# Designing a minibinder against a universal stress protein

The target is a universal stress protein from Oxalobacteraceae.

Target sequence: MSDMTNMNDFSRAGGGAPLHLLIPVDATERSRWAIRYALQQHRAGTPLRVSLLFVAVPPDEWRILRYKSEDDLLRFQSARGKLLMDDAARELQEAGIDVEYLMREGDVAFHIIDMAEQCGCDAIVMPVPYPRLVKLLSVDVAREVLRRQRSVPMISVGADGVPVAM

Starting binder sequence: SEYGVDIFVDAFEENGKYVAMVYGKITPEQLKRLLENPKFVEDLVEYLKREFKFSEEEAREAIENLYEDVLEELQ

In silico complex, binder last:
Amino acid sequence: MSDMTNMNDFSRAGGGAPLHLLIPVDATERSRWAIRYALQQHRAGTPLRVSLLFVAVPPDEWRILRYKSEDDLLRFQSARGKLLMDDAARELQEAGIDVEYLMREGDVAFHIIDMAEQCGCDAIVMPVPYPRLVKLLSVDVAREVLRRQRSVPMISVGADGVPVAM
Amino acid sequence: SEYGVDIFVDAFEENGKYVAMVYGKITPEQLKRLLENPKFVEDLVEYLKREFKFSEEEAREAIENLYEDVLEELQ
Repeated sequence: MSDMTNMNDFSRAGGGAPLHLLIPVDATERSRWAIRYALQQHRAGTPLRVSLLFVAVPPDEWRILRYKSEDDLLRFQSARGKLLMDDAARELQEAGIDVEYLMREGDVAFHIIDMAEQCGCDAIVMPVPYPRLVKLLSVDVAREVLRRQRSVPMISVGADGVPVAM
Repeated sequence: SEYGVDIFVDAFEENGKYVAMVYGKITPEQLKRLLENPKFVEDLVEYLKREFKFSEEEAREAIENLYEDVLEELQ
């Protein structure tokens, strides 16, 4: 079917269905590198559809210091997630790209992979994993998605939105 | 992490204050000790500057506010 270079060829010239990208969004600047990729593909003439995904991380063994309950925290995260997705979507929508919002709660890497499969996405677009684990984080989500990916490949991008071979 | 804790960090501005929030497998006592460790504080400052585009002053304000919240929790 699509046999040109099925690892890296996500272009769809002309009359096919738009290329469907899953782009996870969080509060970090790094998460916006994937938006730059999408904008570049659009400017190059690739028809696109983007699903933005925010995954709320529920509290683990202690609740956050600013909120009285888990429910209050999840309501905050839900509202914040919508604002973050609105911000990420602004440039895409101004360019005329079809954008859908998705929201999940739980394990971030699991939901990225699961939602990409459920939605039939052609690729997950994420920033390149850190060259080594950031001192504060236990897990680099991009590295975990890359390691665990199954049917939907991950495109790793740099700060300029350009794919980096992995 | 290098510090033996499993955490996730978020940060934002709220009503003119800069705020950091820490989630994950960490107790308030553990977080207090980390926030009293100058190396951890400098790593957190750099993380906030890089990933949330805080200035150094904004990052340090957020960290001070986090420390105060931790102290209140431990009372």

All structures and effects on binding described here are a prediction model's presumably reasonable estimates, not measurements.

1. What happens with Glu51Gln and Phe52Asp in the binder's second helix, plus Glu73Asp in its third? Result: The candidate ranks far worse than the starting design and cannot be placed reliably. Originally, Glu51 hydrogen-bonds to target Glu29 and Tyr130, Phe52 rests against target Ala27 and Thr28, and Glu73 meets target Leu65. Replacing a hydrophobic ring with a charge may be costly, but no substitution is isolated.

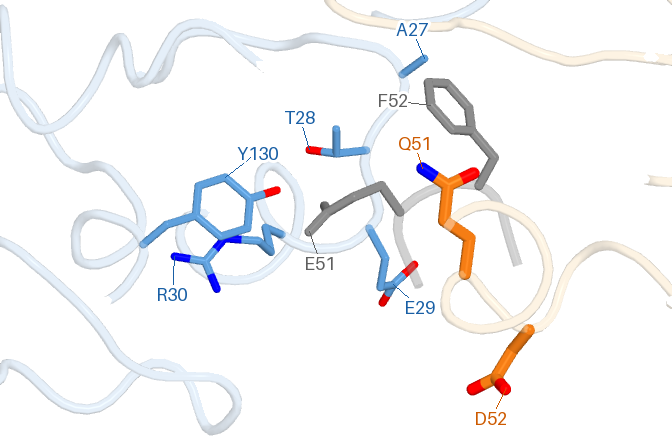
Glu51Gln and Phe52Asp near target Ala27 to Arg30 and Tyr130, with old side chains gray, new ones orange and target residues blue. Here and below, any dashes link polar atoms that lie close in one sampled model; the text follows the consensus of the predictions, so the two can differ.

2. Does Asp6Thr, in the binder's opening loop, matter? Result: The ranking hardly moves, so the starting design remains the current lead. Asp6 hydrogen-bonds to target Ser138, whereas threonine only grazes target Val139. That bond appears dispensable.

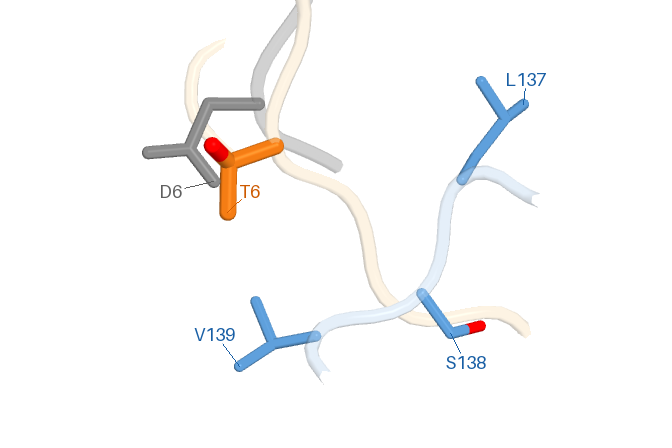
Asp6Thr beside target Leu137, Ser138 and Val139.

3. What about Val5Ala and Asp6Tyr in that loop, with Asp10Glu in the first strand? Result: The candidate is predicted to bind worse, and its placement is uncertain. In the current lead, Val5 and Asp6 hydrogen-bond to target Ser138, and Asp10 forms a salt bridge with target Arg80. Glutamate keeps the charge but adds length; either that or the loop changes could be responsible.

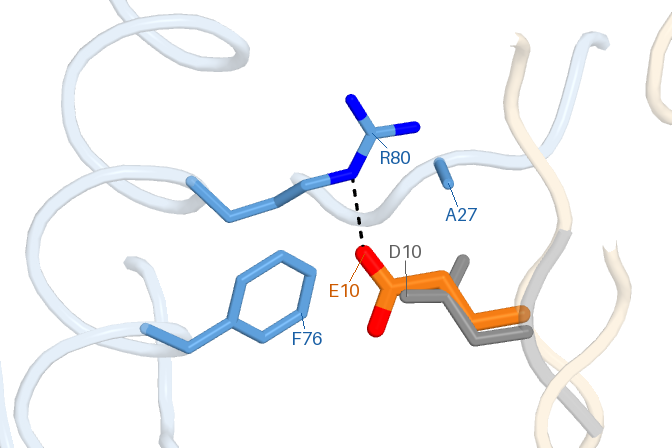
Asp10Glu with target Ala27, Phe76 and Arg80.

4. How do Glu2Lys and Lys25Tyr, both in loops, fare alongside Leu31Ile in the first helix? Result: Predicted affinity is essentially unchanged, and none is kept. Binder residue 2 still touches target Lys135 while its backbone hydrogen bond shifts to target Val134. Tyr25 retains target Glu61 but loses Asp60, and Ile31 trades a glancing contact with target Trp62 for one with Ile64.

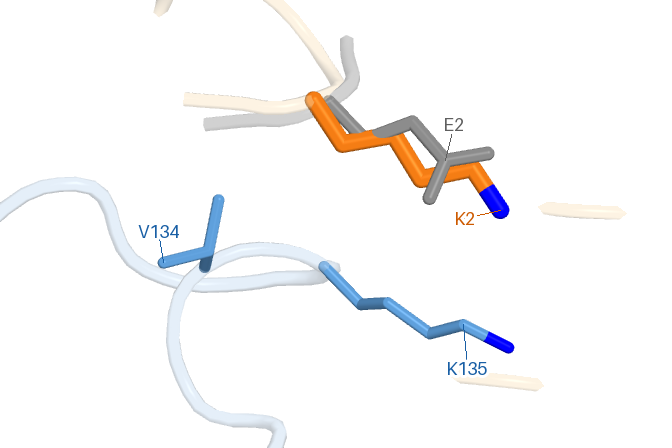
Glu2Lys beside target Val134 and Lys135.

5. What follows from Tyr3Val, Asp10Ser and, in the third helix, Asp69Phe? Result: This combination ranks far worse, with no trustworthy binding arrangement. It replaces the binder side chains that meet target Leu136, Arg80 and Leu65, respectively. Neutral serine cannot form the salt bridge, a plausible cause, although the other substitutions may contribute.

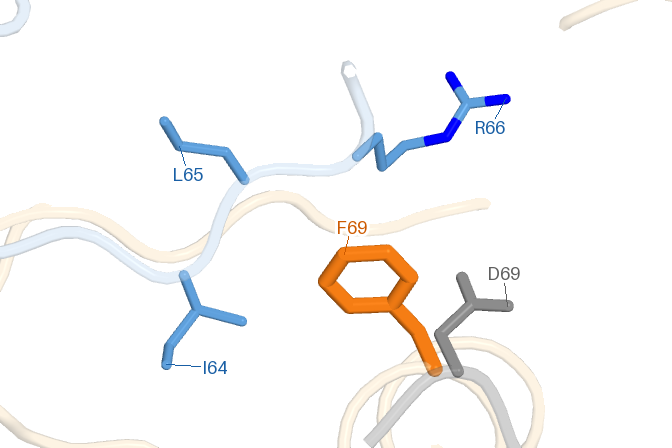
Asp69Phe near target Ile64, Leu65 and Arg66.

6. Suppose Glu51Ala, Phe52Lys and Lys53Arg are made where the second helix ends? Result: Predicted affinity decreases sharply, and the model cannot settle on a placement. Alanine removes the acid beside target Tyr130, while lysine brings a charge to where Phe52 meets target Ala27 and Thr28. Either could matter, as could the milder change at binder position 53, beside target Glu29.

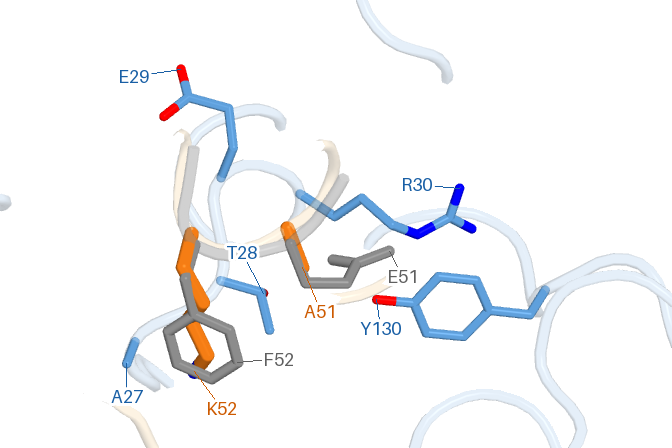
Glu51Ala and Phe52Lys near target Ala27 to Arg30 and Tyr130.

7. What does Glu51Asp do alone? Result: It ranks better and becomes the current lead. Aspartate preserves the hydrogen bonds to target Glu29 and Tyr130 and the contacts with Thr28 and Arg30, and now also nestles against Tyr130. Binder Ser1 gains a hydrogen bond to target Ser138. One carbon shorter, the acid seems to fit this site more snugly.

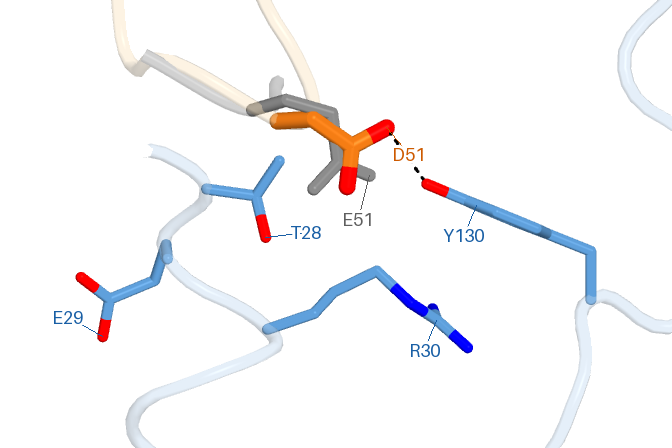
Glu51Asp with target Thr28, Glu29, Arg30 and Tyr130.

8. How does the binder respond to Glu2Phe, with Phe8Tyr and Phe12Trp in the first strand? Result: Predicted affinity increases, and all three are carried forward. Tyr8 extends its reach from target Val57 to Val108 and Val139, while Trp12 keeps target Phe76 and Arg80. Phe2 stays against target Lys135 without the former backbone bond, and binder Ile7 gains a backbone hydrogen bond to target Val139. Fuller coverage of the valines may help, but the credit cannot be divided.

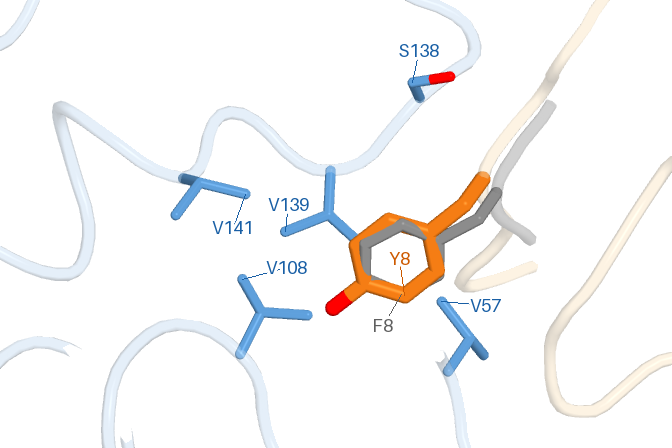
Phe8Tyr among target Val57, Val108, Ser138, Val139 and Val141.

9. What is the effect of Asp10Val by itself? Result: The candidate ranks far worse than the current lead and has no dependable placement. Valine cannot pair with the positive charge of target Arg80, so this single change suggests that the salt bridge anchors the binder.

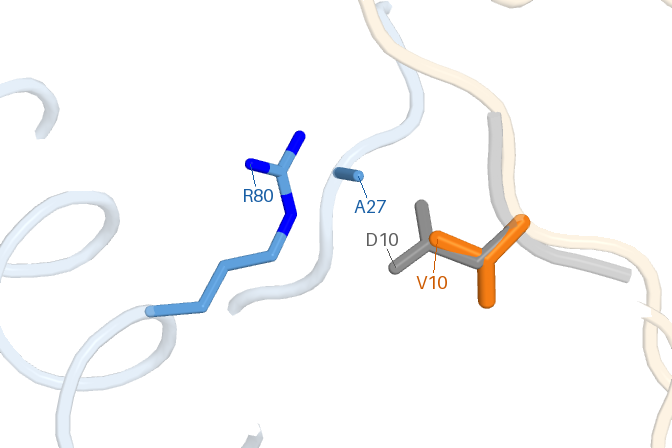
Asp10Val near target Ala27 and Arg80.

10. Does Lys25Arg, in the loop after the second strand, change anything? Result: The two designs rank about level, and lysine stays. Lys25 only brushes target Asp60, and arginine finds no lasting partner, so this position seems to contribute little.

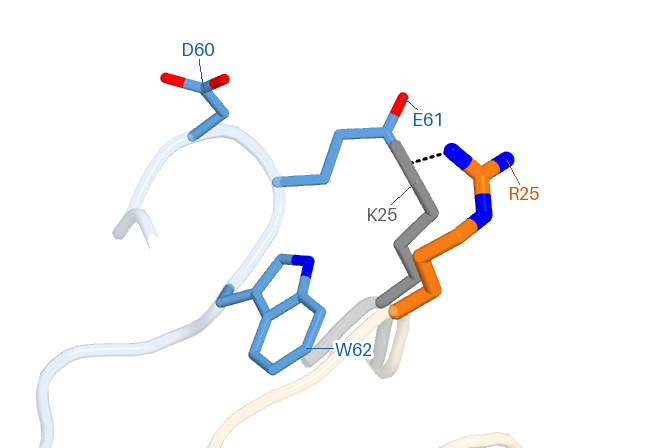
Lys25Arg near target Asp60, Glu61 and Trp62.

11. And what of Asp10Gly? Result: It is predicted to bind far worse. Glycine loses the salt bridge to target Arg80 and makes no consistent contact, while binder Tyr23 and Tyr47 lose target Gln77 and Leu136, respectively. With both valine and glycine faring badly, the missing acid is the likeliest explanation.

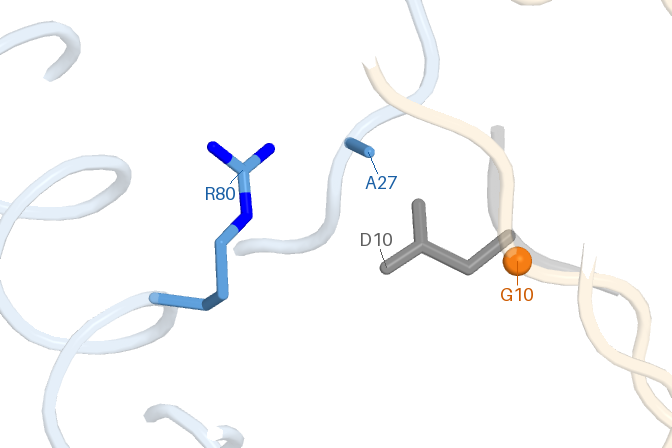
Asp10Gly near target Ala27 and Arg80.

12. Where do Trp12Gln and the loop substitutions Ile26Leu and Lys53Arg leave the design? Result: It ranks worse. Gln12 hydrogen-bonds to target Arg80 but gives up Phe76, and binder Met21 and Tyr23 lose target Tyr67 and Gln77. The two loop positions keep their contacts, which points toward the lost aromatic ring without proving it responsible.

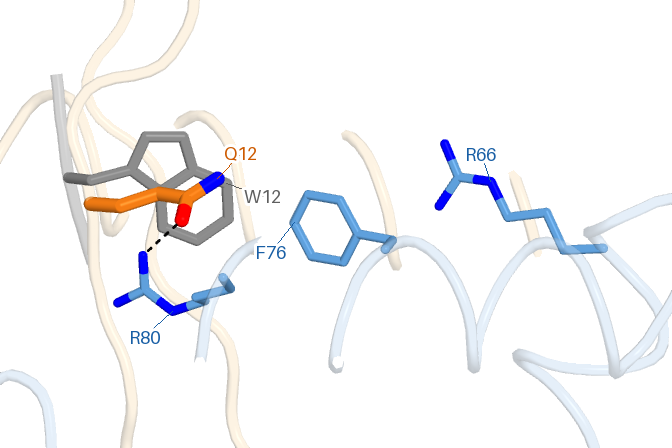
Trp12Gln with target Arg66, Phe76 and Arg80.

13. What happens with Leu44Lys in the second helix? Result: Predicted affinity holds roughly steady, and leucine is retained. Both side chains touch target Leu137, so lysine's long hydrocarbon stem can probably stand in for leucine.

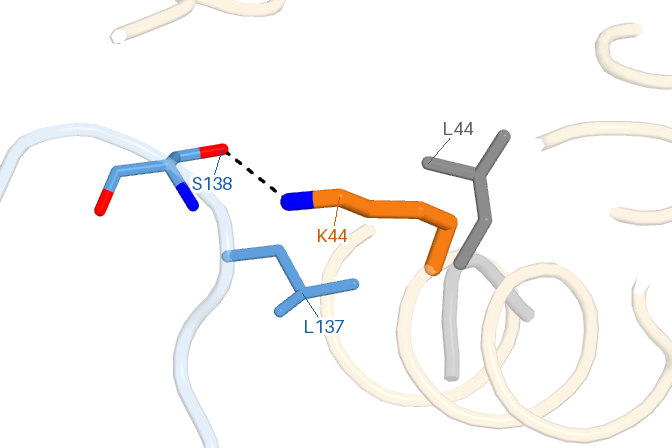
Leu44Lys beside target Leu137 and Ser138.

14. How does Val70Tyr in the third helix fare? Result: The candidate is predicted to bind better and becomes the current lead. Val70 has no persistent target contact by this stage, whereas tyrosine reaches target Trp62; binder Ser1 also picks up target Ser138. The larger ring likely helps by covering part of the tryptophan's broad face.

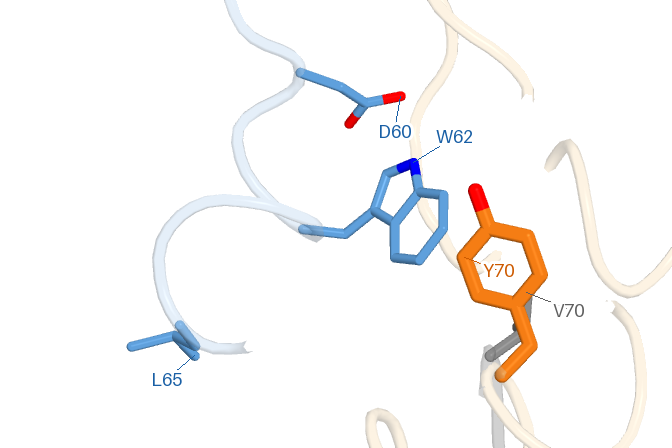
Val70Tyr near target Asp60, Trp62 and Leu65.

15. What if Phe2Glu, Asp51Glu and Tyr70Val restore three starting residues? Result: Predicted affinity decreases. Glu2 forms a salt bridge with target Lys135 and Glu51 keeps the hydrogen bonds, but Val70 loses target Trp62, and binder Ser1 and Arg50 lose target Leu137 and Tyr130. The outcome agrees with the earlier gains at positions 51 and 70.

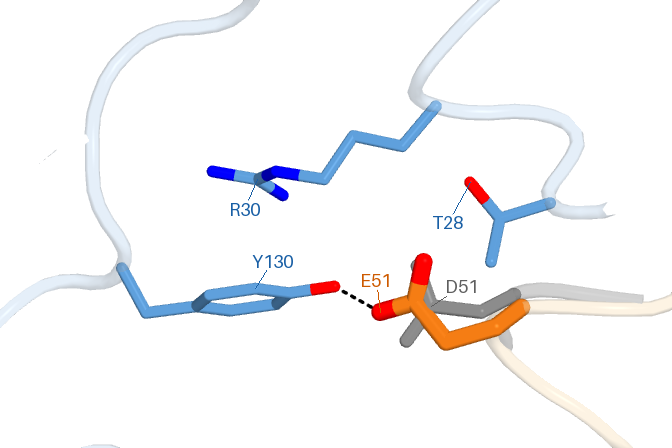
Asp51Glu with target Thr28, Arg30 and Tyr130.

16. What does Pro28Ala do in the binder's first helix? Result: The ranking stays about the same, and the current lead stands. Alanine loses proline's contact with target Trp62, and binder Ser1 and Phe2 shed some contacts while Asp43 gains target Lys135. The proline appears nonessential.

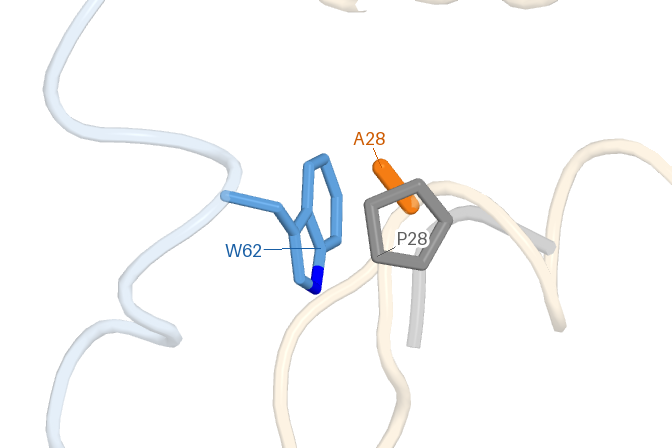
Pro28Ala beside target Trp62.

17. What comes of Tyr8Arg? Result: This candidate ranks worse. Tyr8 lies against target Val57, Val108, Val139 and Val141, but arginine keeps only Val57, and binder Ile7's backbone bond moves from target Val139 to Leu137. A flexible, charged side chain probably suits this hydrophobic cluster less well than a ring.

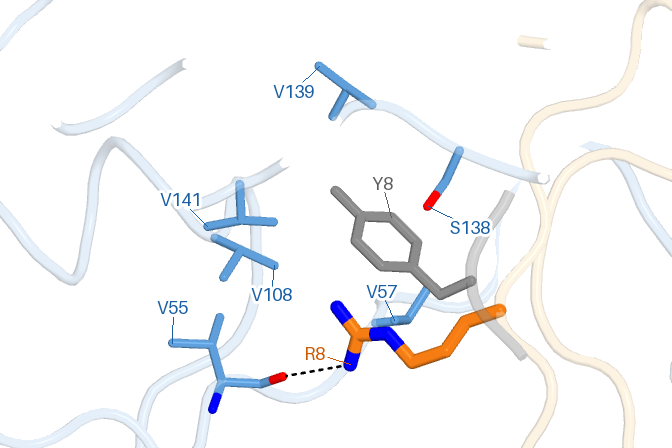
Tyr8Arg among target Val55, Val57, Val108, Ser138, Val139 and Val141.

18. What happens when Pro28Ala joins Arg50Glu and Phe52Leu in the second helix? Result: Predicted affinity increases, and all three are kept. Ala28 touches target Trp62 this time, Leu52 preserves the contacts with target Ala27 and Thr28, and binder Tyr47 gains target Ser138. Glu50 loses arginine's contact with target Tyr130. These contacts do not clearly explain the gain. Pro28Ala alone made little difference, so the other two substitutions or the combination may be responsible.

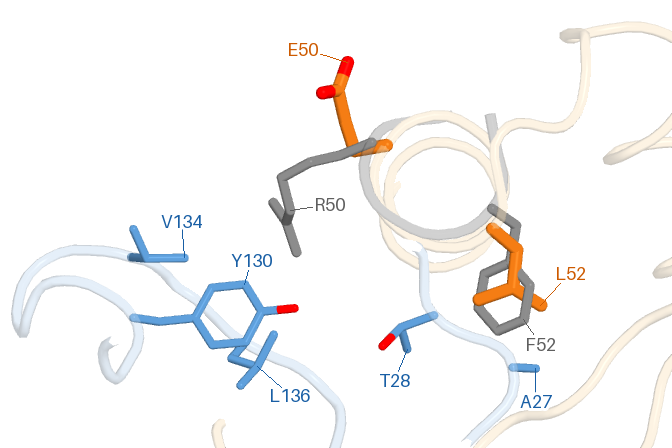
Phe52Leu and Arg50Glu near target Ala27, Thr28, Tyr130, Val134 and Leu136.

Candidate 18 is the best design overall, ranking far better than the start, with a confidently predicted interface. It carries Glu2Phe, Phe8Tyr, Phe12Trp, Pro28Ala, Arg50Glu, Glu51Asp, Phe52Leu and Val70Tyr.

Final binder sequence: SFYGVDIYVDAWEENGKYVAMVYGKITAEQLKRLLENPKFVEDLVEYLKEDLKFSEEEAREAIENLYEDYLEELQ

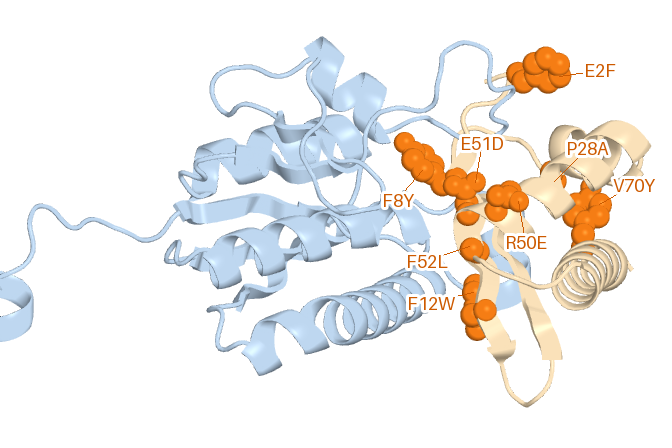
The final complex, with the target pale blue, the binder pale orange and side chains that differ from the start as orange spheres.

What does this target want from a binder? Above all, the predictions favor aspartate at binder position 10, paired with target Arg80. They favor aromatic rings on either side of it: tyrosine at 8 against target Val57, Val108 and Val139, and, less certainly, a ring at 12 against target Phe76. At binder position 51 they prefer a short acid hydrogen-bonded to target Tyr130, and at 70 a tyrosine that reaches target Trp62. A hydrophobic residue at 52, against target Ala27 and Thr28, also seems favored, though that position is never changed alone.

The predictions argue against removing the acid at 10 or putting arginine at 8 and, on evidence from combined substitutions only, against a charge at 52 or glutamine at 12. Binder positions 6, 25, 28 and 44 appear tolerant of the single substitutions tried.